Biochemist: The surface our nanobody covers is mostly helical, with a short stretch of strand and loop alongside, and it mixes hydrophobic and charged side chains. It belongs to a type II toxin-antitoxin system RelE/ParE family toxin from Collinsella tanakaei.

The target sequence is: MSWKVRASAAFWATVRPFKMAYPEREYLAIIKTIREAITELEQYGCVRETGWSEHRLAESPFDDGNHFEFHIHDDDVLVVYFKRTSNRTIRMVGVYSHSTIPSN

The starting nanobody is: QVQLVESGGGSVQAGGSLRLSCAASGYTFSIYSMGWFRQAPGKEREGVAALTTSGGSTYYADSVKGRFTVSLDNAKNTVYLQMNSLKPEDTALYYCAAAGANYVSLDFPDFYEYWGQGTQVTVSA

In silico complex, binder last:
């Protein structure tokens, strides 16, 4: 049974800065990987091949036990999602670098 | 690998109607989202209406809700935009877009990987 994945305007707003931070070819590759990750999340509820180091986040503001992070592209592109297993839903939270990921 | 060709644009008076079509060809089995974007001179490209090819979910920009209807003919790999009650503000080059993810984004055009050449819609006062 598949998962319902949602990505709001707020999620995509976190992606836009990467257009300025990377060469165009890499920026487009990041977008492609995000599309592939959404497909894996819909199919499996977790990332398998499109990213690495997936783990549950434990620090504020992501400390409710339901937020997960994985890496894509290079070690400095971090994708955060919220997962509610009870109704098989995933909300894409944001895409960050280590310097921009919320930490309070 | 996917080509999108728009048609149905033209000139109409305010209050009129037009129906746009976008025919997809090539590796269309890999397309799970399709939509319409528009760009007026001097403005950024903005999302108008979109749908997922499975499940039939449709999404609209607030500026067109109630006036525009997006629909899909899977047998023809063609998405349509029925535009009613047209306003001069709807004047723009209208683009068809498609992506290989079962998700719709009206707020992030870079999400879409395939684009048509566009069809002009001009609405006179």

Numbering runs sequentially along each chain, with no antibody scheme. How do the two meet?

Structural biologist: Through the nanobody's CDR3 loop. All structures and effects on binding here are computed predictions, not laboratory measurements. Each step is compared with the parent sequence, meaning the best design up to that point.

Biochemist: What does E113W do?

Structural biologist: Predicted binding is greatly reduced. Glu113 in CDR3 lies against target Arg35 and forms a salt bridge with it. Tryptophan removes the charge and adds bulk, either of which could explain why no reliable complex emerges.

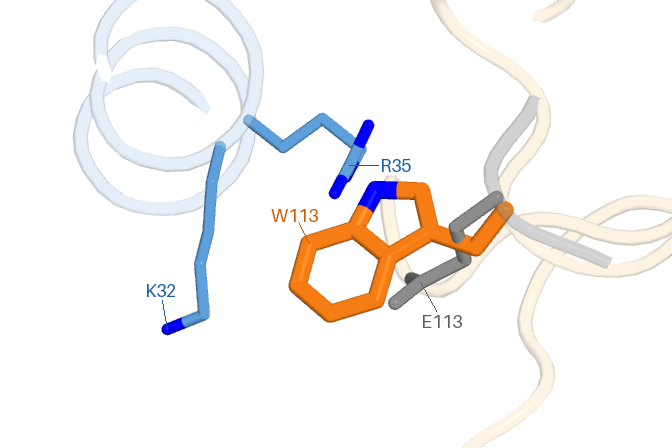
E113W is overlaid on the parent pose near target Lys32 and Arg35, with the old side chain gray, the new one orange and target residues blue. These views use one predicted model apiece and draw its polar contacts as dashes; the text goes by what most predictions agree on, which may be fewer bonds.

Biochemist: And E113H?

Structural biologist: It also scores far below the parent sequence, with no dependable placement. Histidine is smaller than tryptophan but mostly neutral, which suggests the missing negative charge matters. Glu113 stays.

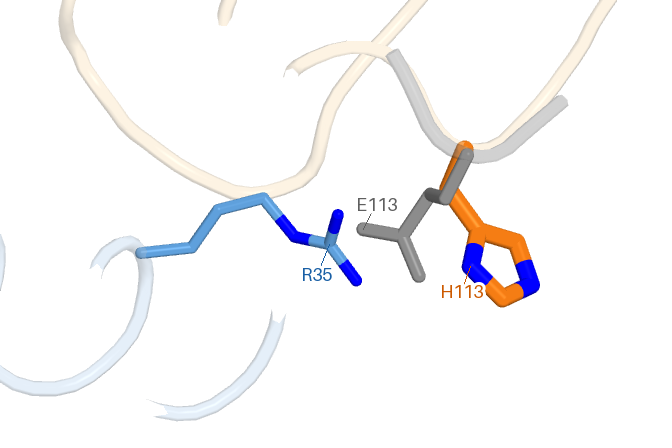
E113H is shown beside target Arg35.

Biochemist: How does F108A fare?

Structural biologist: Computed binding goes down sharply. Phe108 in CDR3 nestles among target Trp12, Val15, Arg16 and Ile31. The alanine variant has no trustworthy pose, probably because a methyl group cannot fill that largely hydrophobic patch.

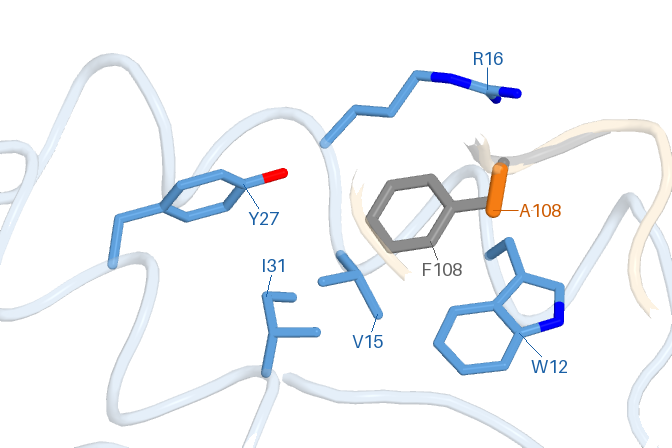
F108A is overlaid on the parent pose among target Trp12, Val15, Arg16 and Ile31.

Biochemist: What about S105T?

Structural biologist: It is predicted to boost binding greatly. Ser105 in CDR3 only grazes target Trp12, whereas threonine both rests against it and hydrogen-bonds to it. The added methyl plausibly supplies packing while orienting the hydroxyl. Thr105 enters the parent sequence.

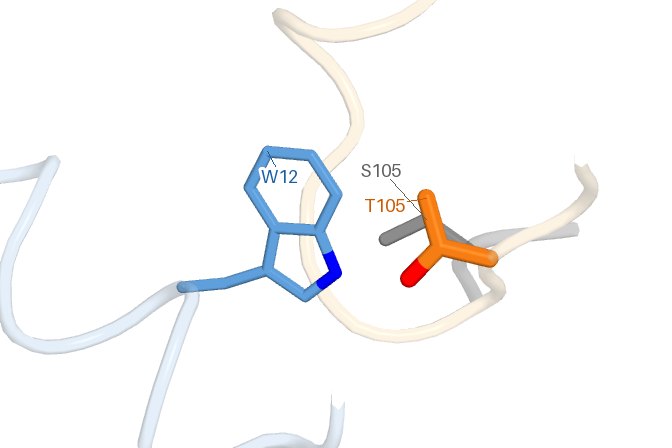
S105T is shown beside target Trp12.

Biochemist: And A101S on that background?

Structural biologist: Predicted binding is improved, so Ser101 is kept too. Both alanine and serine at this CDR3 position lean on target Arg35, so the contacts don't explain the gain.

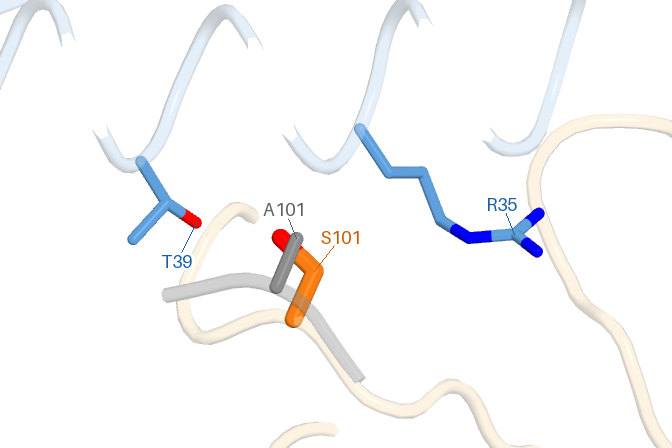
A101S appears with target Arg35 and Thr39.

Biochemist: What happens with Y103S+D110Y?

Structural biologist: The pair is predicted to be very harmful. In CDR3, Tyr103 hydrogen-bonds to the backbone of target Ala7 and touches Ala7 and Ile38. The binder's Asp110 forms a salt bridge with target Lys19, and both packs against and hydrogen-bonds to target Tyr27. The variant cannot be placed reliably, and neither substitution can be blamed alone.

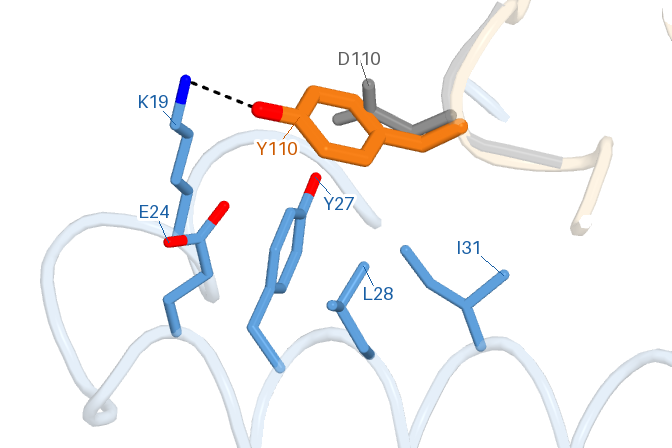
D110Y is shown near target Lys19, Glu24, Tyr27, Leu28 and Ile31.

Biochemist: How does F111N compare?

Structural biologist: It scores far below the parent sequence. Phe111 in CDR3 presses against target Trp12 and Arg35, and its backbone hydrogen-bonds to that arginine. Asparagine keeps the bond but loses the packing. Binder Tyr103 also loses its hydrogen bond to target Ala7, so the ring may help seat the wider loop.

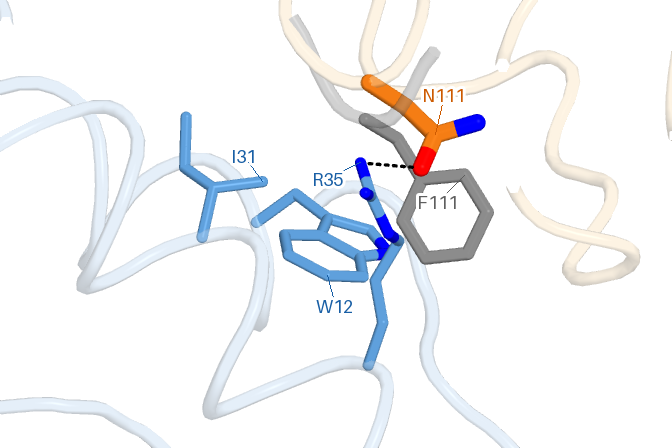
F111N appears among target Trp12, Ile31 and Arg35.

Biochemist: What comes of F29S+E113D?

Structural biologist: Computed binding goes up, and both substitutions are carried forward. Asp113 retains the salt bridge to target Arg35 without glutamate's packing. Position 29, in CDR1, makes no consistent target contact before or after. The shorter acid may fit better, but this step cannot separate the two effects.

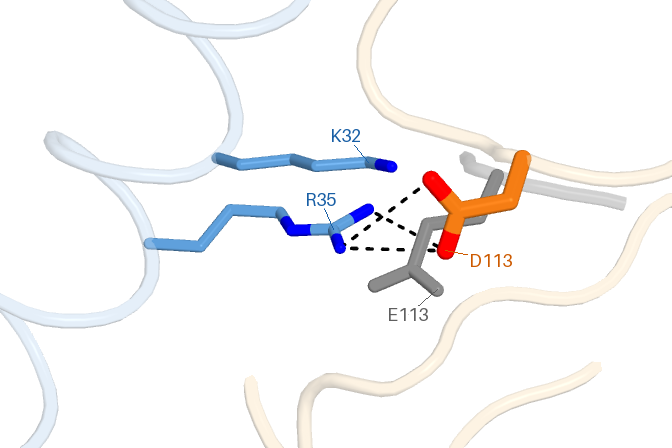
E113D is shown with target Lys32 and Arg35.

Biochemist: Then D113S?

Structural biologist: Predicted binding is reduced. Serine still reaches target Arg35, but through a hydrogen bond in place of the salt bridge. A neutral partner seems to suit the arginine less well, so Asp113 stays.

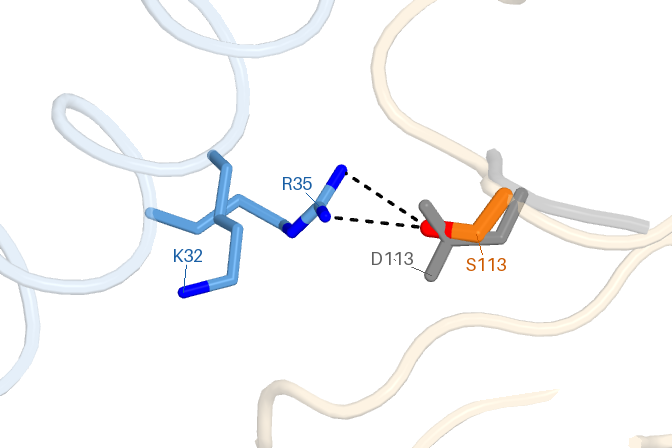
D113S appears beside target Lys32 and Arg35.

Biochemist: What does S101I+D107S give?

Structural biologist: It is predicted to diminish binding substantially. Binder Ser101 touches target Arg35, while Asp107, also in CDR3, touches target Ala9. The variant has no credible bound arrangement. Isoleucine might crowd the arginine, though losing the aspartate could matter as well.

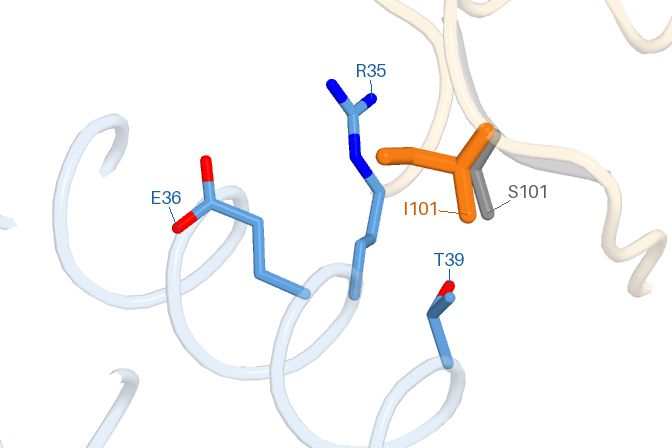
S101I is overlaid on the parent pose near target Arg35, Glu36 and Thr39.

Biochemist: How about T105I?

Structural biologist: Computed binding goes down steeply. Isoleucine is branched like threonine and still lies against target Trp12, but it has no hydroxyl to make the hydrogen bond. Packing alone appears insufficient here.

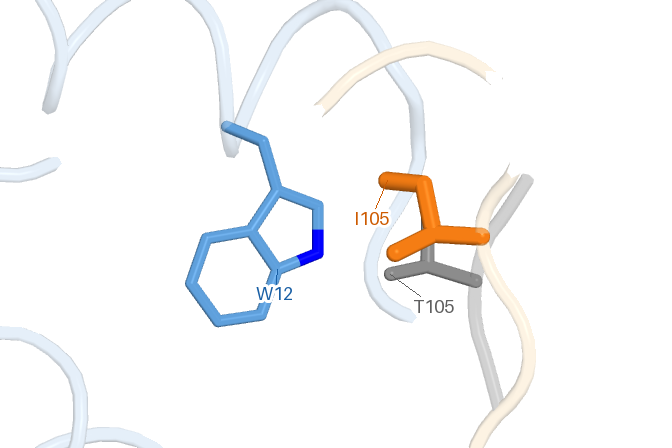
T105I is shown next to target Trp12.

Biochemist: And T105D?

Structural biologist: That scores far below the parent sequence, and its pose is uncertain. Aspartate can accept hydrogen bonds, but it lacks threonine's methyl, and its charge is probably costly to bury against target Trp12.

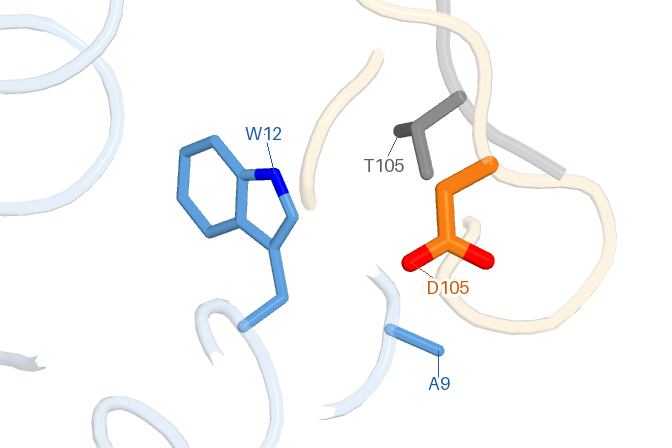
T105D appears with target Ala9 and Trp12.

Biochemist: What about T105S, restoring the starting residue?

Structural biologist: Predicted binding is strongly reduced. Serine again only brushes target Trp12, and binder Tyr103 loses both its hydrogen bond and its packing with target Ala7. Position 105 seems to need hydroxyl and methyl together, so threonine remains.

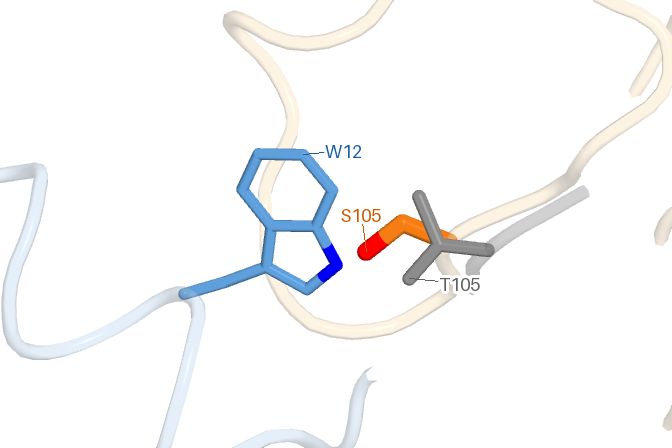
T105S is shown beside target Trp12.

Biochemist: What does F111V do?

Structural biologist: It is predicted to be very harmful, and no convincing complex forms. Valine is hydrophobic, but probably too short to span target Trp12 and Arg35 as the phenyl ring does.

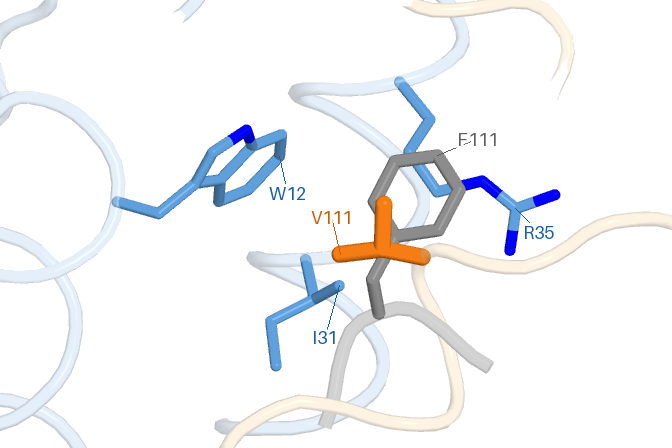
F111V appears among target Trp12, Ile31 and Arg35.

Biochemist: And F108W+F111D?

Structural biologist: Computed binding goes down a long way, leaving no reliable pose. Both binder phenylalanines that contact target Trp12 are replaced, one by a larger ring and one by an acid. Crowding or lost hydrophobic contact could be responsible, but neither substitution is isolated.

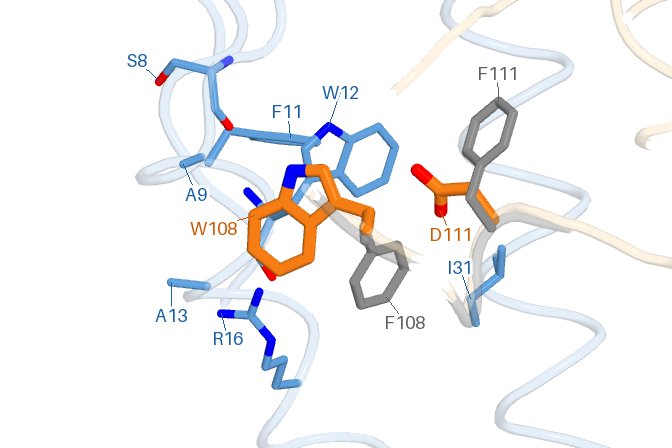
F108W+F111D is overlaid on the parent pose near target Ala9, Trp12, Arg16 and Ile31.

Biochemist: How does F108S come out?

Structural biologist: It scores far below the parent sequence and cannot be positioned with confidence. Like alanine, serine presumably leaves the patch around target Trp12, Val15 and Ile31 unfilled, and it is polar besides.

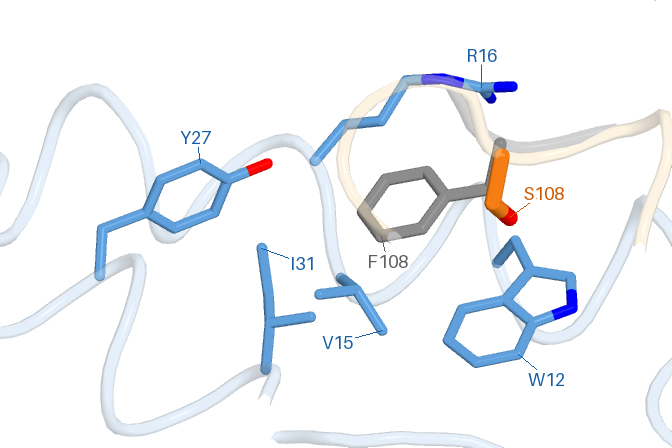
F108S is overlaid on the parent pose among target Trp12, Val15, Arg16 and Ile31.

Biochemist: What happens with F111Y?

Structural biologist: Predicted binding is greatly reduced. Yet tyrosine keeps the packing against target Trp12 and Arg35 and the backbone hydrogen bond, so the contacts don't account for it. Perhaps the extra hydroxyl is poorly accommodated. Phe111 stays.

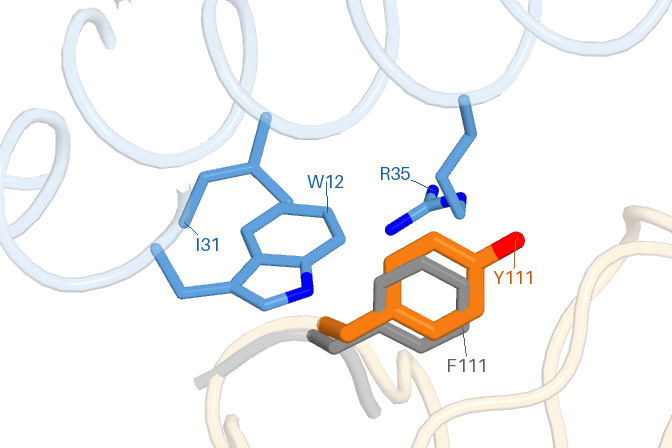
F111Y is shown with target Trp12, Ile31 and Arg35.

Biochemist: And D110L+D113N?

Structural biologist: Together they are predicted to diminish binding severely, with no dependable pose. The binder loses the acids that pair with target Lys19 and Arg35, and leucine cannot keep the hydrogen bond to target Tyr27. Lost charge pairing is a likely cause, though each substitution's share is unknown.

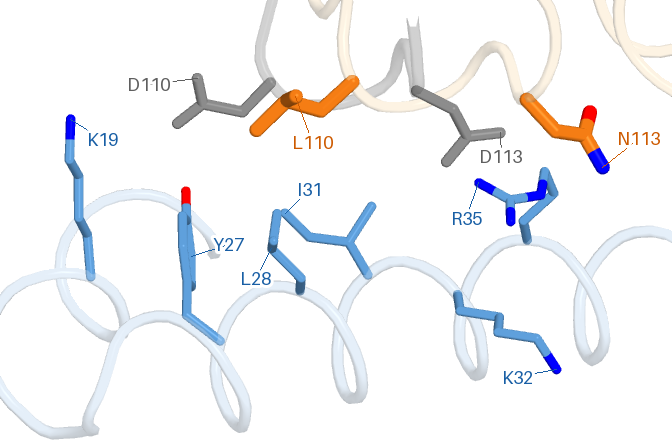
D110L+D113N appears near target Lys19, Tyr27, Lys32 and Arg35.

Biochemist: What about S101E?

Structural biologist: Computed binding goes down sharply, and the placement becomes uncertain. Binder Ser101 rests against target Arg35, so an acid might seem suitable. Glutamate, however, may be too long for the space, or be repelled by the target's nearby Glu36.

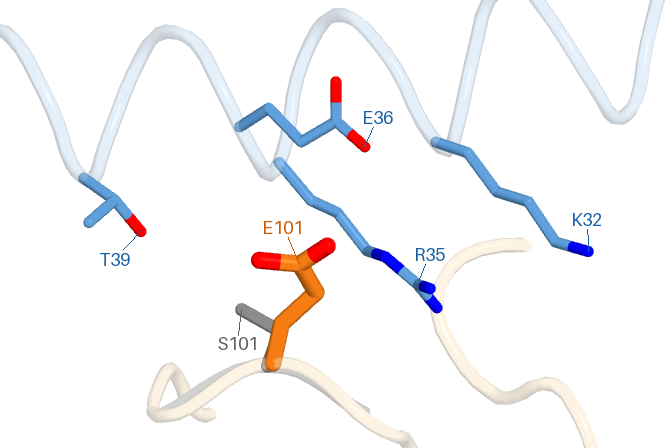
S101E is overlaid on the parent pose near target Lys32, Arg35, Glu36 and Thr39.

Biochemist: Which design is best overall?

Structural biologist: The one carrying F29S+A101S+S105T+E113D. Its predicted binding is greatly improved over the start, and its interface is modelled with confidence.

Its sequence is: QVQLVESGGGSVQAGGSLRLSCAASGYTSSIYSMGWFRQAPGKEREGVAALTTSGGSTYYADSVKGRFTVSLDNAKNTVYLQMNSLKPEDTALYYCAAAGSNYVTLDFPDFYDYWGQGTQVTVSA

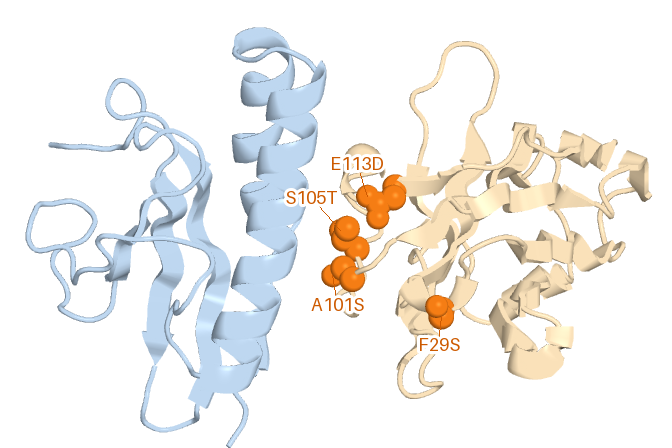
The whole final complex shows the target in pale blue and the binder in pale orange, with side chains that differ from the start as orange spheres.

Biochemist: So what does this target want from a binder?

Structural biologist: The predictions favor a CDR3 that surrounds target Trp12 with phenylalanines at 108 and 111 and a threonine at 105, which offers both packing and a hydrogen bond. Beside target Arg35, they favor an acid at 113 and a small residue at 101, preferably serine. The best design also keeps Tyr103 against target Ala7, Asp107 against target Ala9, and Asp110 against target Lys19 and Tyr27, although these positions change only in paired substitutions.

The predictions argue against shrinking either phenylalanine, adding even a hydroxyl to Phe111, replacing Thr105 with serine, isoleucine or aspartate, placing glutamate at 101, or removing the negative charge at 113.